# Designing a minibinder against a Bacillaceae flagellar operon protein

The site on this flagellar operon protein from Bacillaceae poses a problem of mixed chemistry. Its strands expose hydrophobic side chains, while the surrounding helices and loops present charges and polar groups that are costly to bury without partners. All structures and outcomes described here are computed predictions, not measurements.

Target sequence: METKIHQYHHPVLPNQQRSQPNVKGNIGFQETLQKVQELQITKHAKERMAQRDINIDENDWNKINTKVSEASKKGVTDSLVLMDQYALIVSNKNKMVVTAMDRTEASSKIFTNINGTILID

Starting binder: SLRELLREARKFVNIAVSVFGDVTDRELRELYRRARRITRRVVREGKSIKELADAIWDLAERYIREAKRARRRNQ

Here is the predicted structure of the unmutated complex.
Amino acid sequence: METKIHQYHHPVLPNQQRSQPNVKGNIGFQETLQKVQELQITKHAKERMAQRDINIDENDWNKINTKVSEASKKGVTDSLVLMDQYALIVSNKNKMVVTAMDRTEASSKIFTNINGTILID
Amino acid sequence: SLRELLREARKFVNIAVSVFGDVTDRELRELYRRARRITRRVVREGKSIKELADAIWDLAERYIREAKRARRRNQ
């Protein structure tokens, strides 16, 4: 991402009005991420994340979305997603984070209907 | 389909009970009954699965809190 002020303009080279491979590739990369089924997050899950100071960064969200999509292709409908400090219950079928918690809380609960487990490093 | 959404609503109740704490068998049956009513309303009104999940979570939190308070009053 560059400032308009200094570069470029547009000469370059090349071909700058054509979608340059870098720009097109970058846009295509974002479109590809958008086409990986992004999870909705329930109001409850958002509230718990705020209350428990659960902060999942963009890189981890990308991994979660990708692995949930892969699991769905294998017939998983409901996943437990485990991270170092956190756990999510995800409905793959409904493309939705249903609830969230820290790992200590997760260890004290029993969840039924889970037919897939996803580990995120 | 309504039957599929009723199944999903039951799953949302089960997860919410795991999160909010113990309920008696009678309380769980009442949660399921109320969740079925919500599901039929959501279908009738053309609302989304997220709206259904949000409504089920609101129901479960309030009902379980009140049920626990009522049990404490009765011992």

On binder helix 1, Phe12 and Ile15 together cover target Met96, Val98 and Phe111, and Lys11 pairs with target Asp78. On helix 3, Trp57 rests against target His44, Val98 and Thr99. Each mutant derives from the incumbent, the best design so far, and is compared with it.

## Glu8Ile + Ser18Gly

This mutant is predicted to bind far worse. The binder gives up hydrogen bonds from Glu8 to target Asn94 and from Ser18 to the target's Ile110 backbone. Neither replacement has a polar side chain, so either loss may contribute.

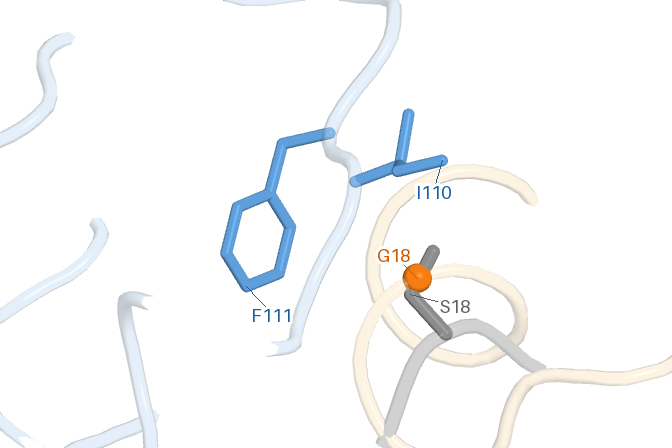
Ser18Gly near target Ile110 and Phe111, with the old side chain gray, the new residue orange and the target blue. Only one of the repeated predictions is pictured each time, with dashes for its possible hydrogen bonds; the text goes by what most predictions agree on, which may be fewer bonds.

## Ile49Asp + Asp54Tyr

The binder's modelled hold is much weaker. Ile49 originally meets target Asn94, and Asp54 hydrogen-bonds to the target's Lys43 backbone. The mutant cannot be placed reliably, leaving the cause unresolved.

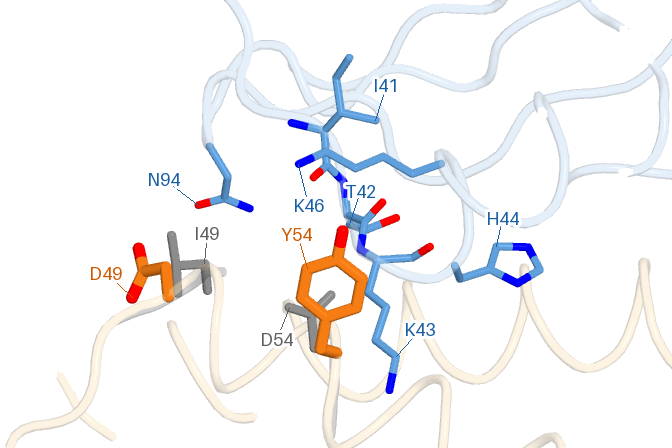
Ile49Asp + Asp54Tyr superimposed on the incumbent's pose, near target Lys43 and Asn94.

## Phe20His + Trp57Asn

In prediction, this mutant performs roughly on par with the incumbent, which is retained. Asn57 loses tryptophan's packing against target Val98 and Thr99 but hydrogen-bonds to target His44, which His20 only grazes. The new bond may offset the lost packing.

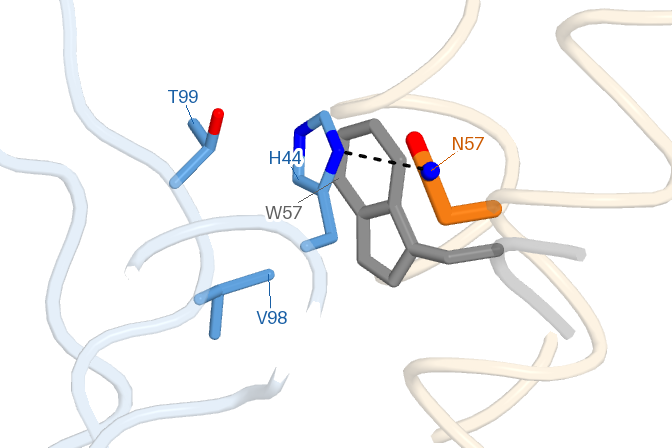
Trp57Asn beside target His44, Val98 and Thr99.

## Lys11Gln + Trp57His

This pair confers greatly diminished predicted binding. Gln11 replaces the salt bridge to target Asp78 with a hydrogen bond, while His57 retains only target His44. Since the preceding mutant tolerates similar packing losses, the missing charge is a plausible cause.

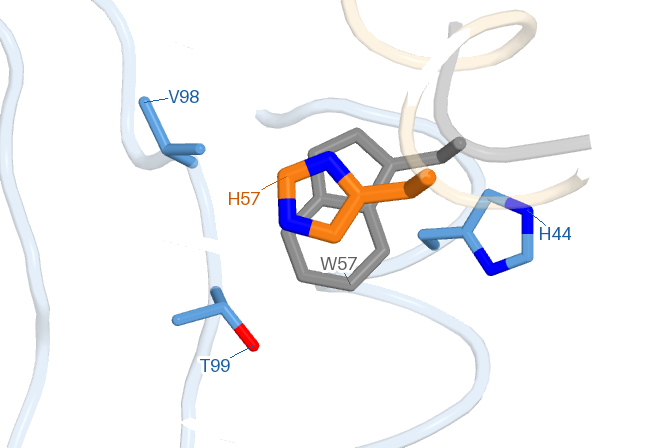
Trp57His beside target His44, Val98 and Thr99.

## Ile15Leu + Asp54Thr

These mutations seem to hurt modelled binding. Leu15 trades target Val98 and Phe111 for Asp78, Ile89 and Asn113, a more polar setting that may suit it poorly. Thr54 preserves the contacts with target Lys43, but binder Ser18 loses its hydrogen bond.

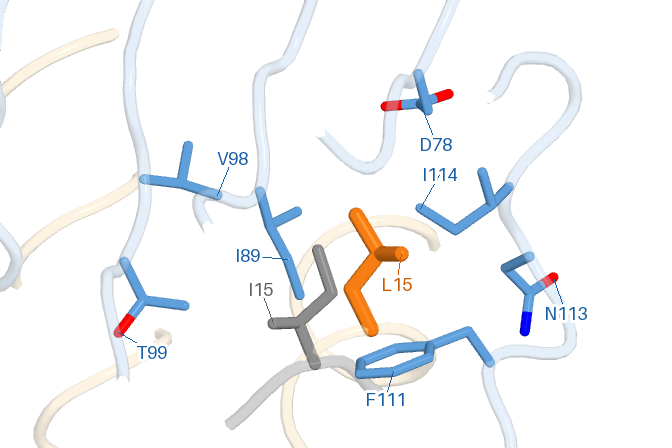
Ile15Leu among target Asp78, Ile89, Val98 and Phe111.

## Glu4Ile + Asp54Glu

Here, computed binding gets much worse. Ile4 cannot maintain the salt bridge to target Lys93. Glu54 still bonds to the target's Lys43 backbone, but its extra length may disturb nearby packing, as binder Phe20 leaves target His44 and Trp57 leaves target Val98.

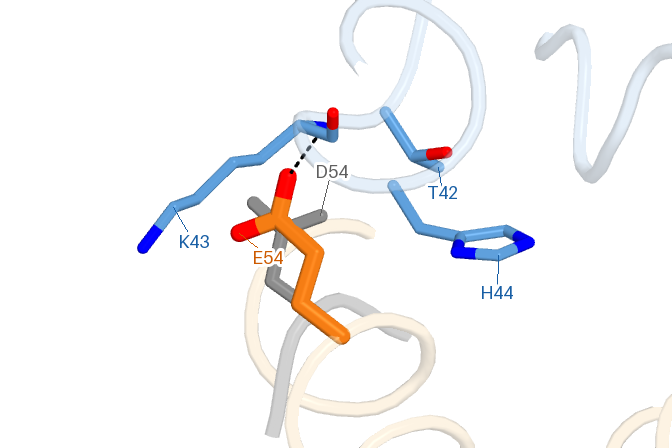
Asp54Glu beside target Thr42, Lys43 and His44.

## Lys50His + Asp54Glu

This mutant is expected to bind worse. His50 adds a hydrogen bond to target Gln40, yet binder Phe20 and Trp57 lose the same contacts as before. The recurrence suggests, without isolating, a cost of Glu54.

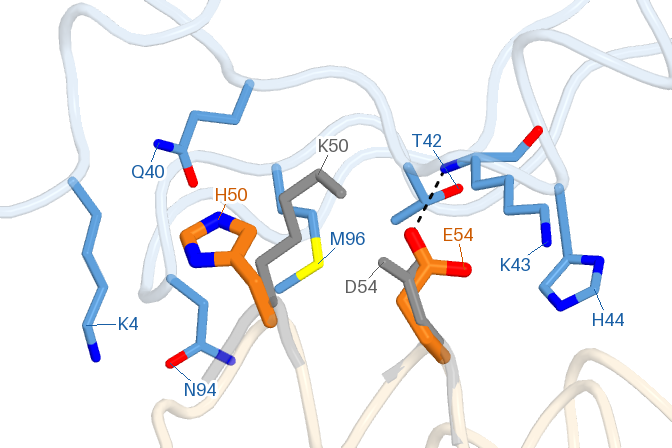
Lys50His + Asp54Glu near target Gln40, Lys43 and Met96.

## Asn14Tyr + Asp58Asn

The predicted hold is far weaker. Binder position 14 only brushes target Thr112 and Asn113 in either form, and position 58 loses a marginal contact with target Lys43. These small changes do not explain the decline.

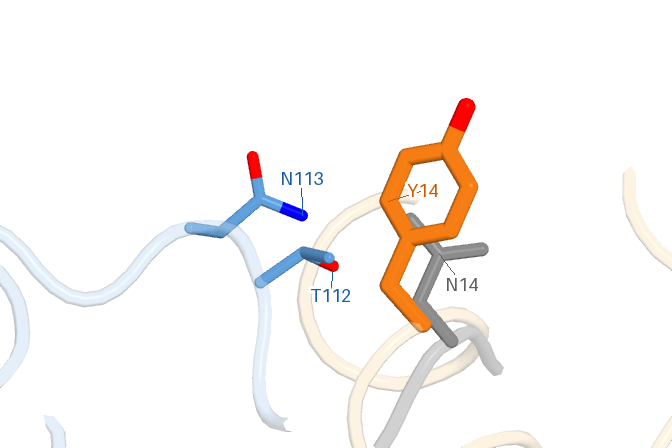
Asn14Tyr beside target Thr112 and Asn113.

## Asp54Asn + Asp58Trp

The modelled mutant performs far worse than the incumbent, with no dependable binding arrangement. Both mutations remove negative charge near target Lys43, possibly weakening electrostatic attraction.

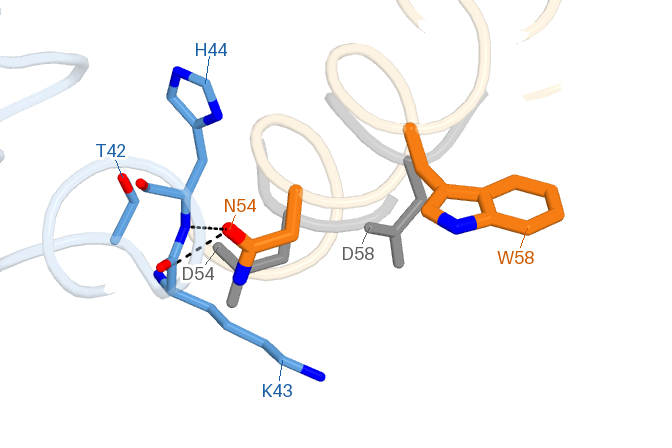
Asp54Asn + Asp58Trp near target Thr42, Lys43 and His44.

## Lys11Leu + Trp57Val

This pair sharply diminishes predicted binding. The new geometry is uncertain, but leucine cannot form a salt bridge with target Asp78, and valine is probably too short to span target His44, Val98 and Thr99.

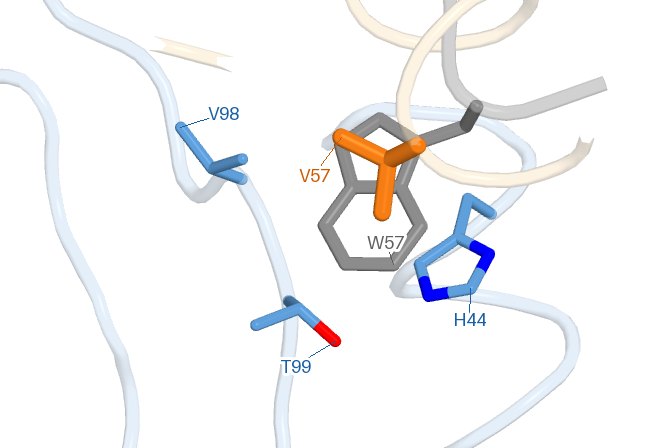
Trp57Val with target His44, Val98 and Thr99.

## Asn14His + Ala53Phe

These mutations seem to hurt computed binding severely. His14 finds no lasting partner, and Phe53 meets target Thr42 and Val98 in place of Met96. Its bulk may displace the binder, whose Glu4 separates from target Lys93.

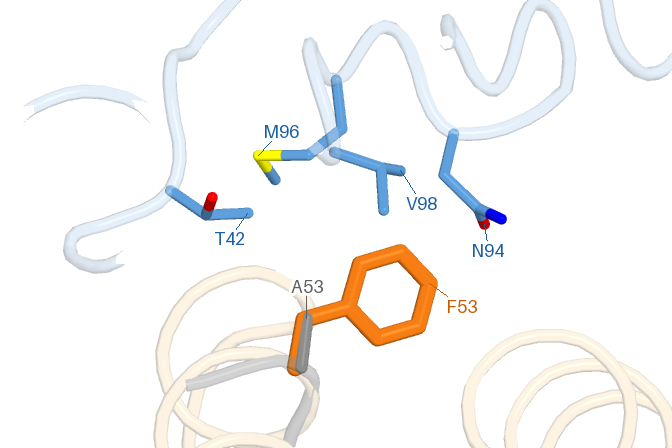
Ala53Phe among target Thr42, Met96 and Val98.

## Ser18Trp + Lys50Trp

With these tryptophans, predicted binding gets much worse. Trp18 adds packing against target Ile89, Met101 and Lys109, and Trp50 against target Thr42. However, binder Ile15 and Phe20 lose target Phe111 and His44, respectively, so the large rings may compromise the fit elsewhere.

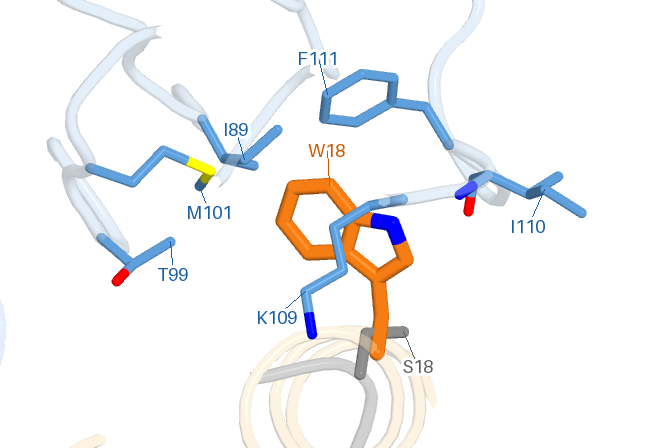
Ser18Trp among target Ile89, Met101, Lys109 and Phe111.

## Ile49Thr + Ala53Phe

This mutant is predicted to bind far worse. Thr49 still touches target Asn94, now joined by Phe53, while binder Phe12 loses target Met96 and Glu4 again loses target Lys93. Both Ala53Phe mutants are consistent with limited room at that position.

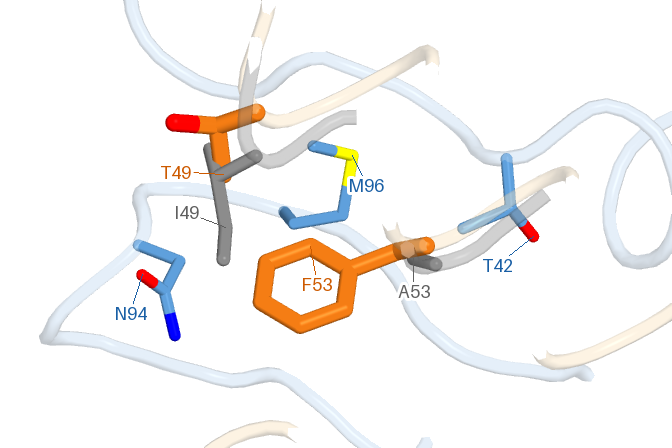
Ile49Thr + Ala53Phe near target Thr42, Asn94 and Met96.

## Phe12Gln + Val19Ala

The computed hold is weaker. Gln12 hydrogen-bonds to target Asp78 but abandons target Met96 and Val98. Ala19 keeps its backbone bond to target Lys109, so reduced hydrophobic cover is a likely cost.

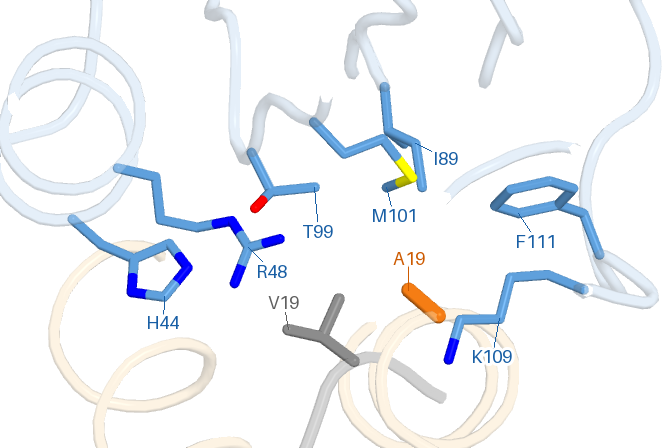
Val19Ala near target Thr99, Met101 and Lys109.

## Lys11Tyr + Ser18Tyr

In prediction, this mutant performs far worse than the incumbent, still the starting design. No trustworthy placement emerges, although losing the charge opposite target Asp78 and adding bulk near target Phe111 could both matter.

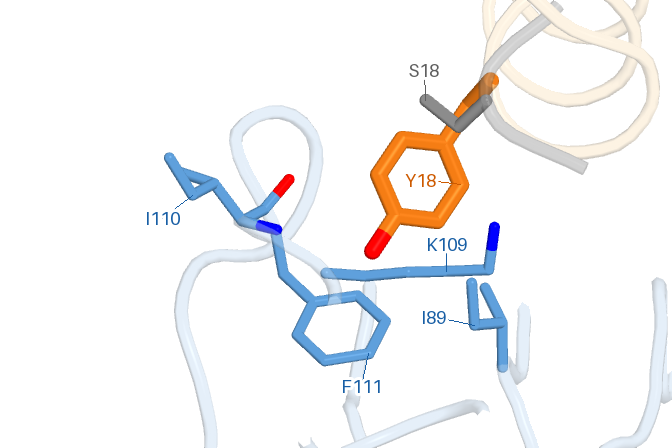
Ser18Tyr with target Ile89, Lys109, Ile110 and Phe111.

## Phe20Tyr + Trp57Met

This pair confers improved predicted binding, and the mutant becomes the incumbent. Tyr20 keeps a ring against target His44, reaches target Arg48, and hydrogen-bonds to target His44 and Thr99. Flexible Met57 preserves the packing on target Val98 and Thr99 that asparagine and histidine lose. The gain plausibly comes from adding polar bonds while retaining nonpolar cover.

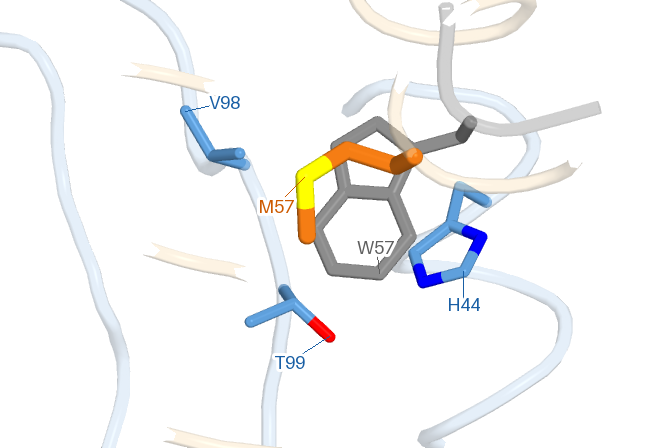
Trp57Met beside target His44, Val98 and Thr99.

## Ser18Asp + Lys50Pro

Added to the new incumbent, these mutations seem to help modelled binding and are kept. Asp18 exchanges serine's bond to the target's Ile110 backbone for hydrogen bonds to the backbone and side chains of target Thr112 and Asn113, whose donors suit a carboxylate. Pro50 stays against target Met96 and contacts Gln40 in place of Thr42. It lies near the start of helix 3, where proline is usually tolerated. The two contributions cannot be separated.

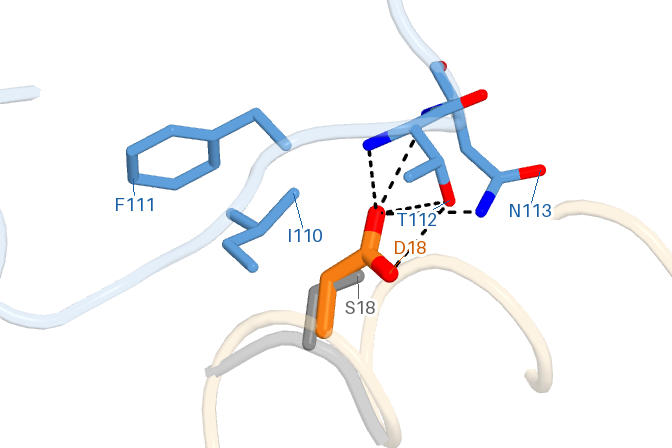
Ser18Asp beside target Ile110, Phe111, Thr112 and Asn113.

## The resulting design

The best design carries Ser18Asp + Phe20Tyr + Lys50Pro + Trp57Met. It is predicted to bind far better than the start, through a confidently modelled interface.

Final binder: SLRELLREARKFVNIAVDVYGDVTDRELRELYRRARRITRRVVREGKSIPELADAIMDLAERYIREAKRARRRNQ

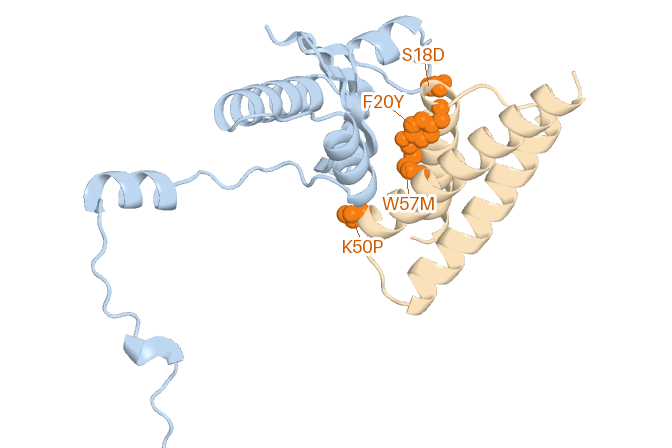
The final complex, with the target pale blue, the binder pale orange and the mutated side chains as orange spheres.

## What the target asks of a binder

Because the mutations come in pairs, preferences at single positions remain inferences. Over the target's strands, the predictions favor nonpolar cover: binder Phe12, Ile15, Val19 and Met57 spread across target Ile89, Met96, Val98, Thr99 and Met101. Binder Ile49, Pro50 and a small Ala53 gather around target Met96.

Around this patch they favor closely matched polar groups. These include a short carboxylate at binder position 18 for target Thr112 and Asn113, and a hydroxyl-bearing ring at 20 for target His44 and Thr99. Binder Lys11 supplies positive charge to target Asp78, Glu4 and Glu8 pair with target Lys93, and Asp54 engages the backbone of target Lys43 and His44.

The predictions argue against replacing binder Lys11 or Asp54, making position 12 polar, or placing large aromatics at 18 or 53, since every such mutant fares worse. Added contact alone is a poor guide here, and the favored designs gain hydrogen bonds while keeping the hydrophobic patch covered.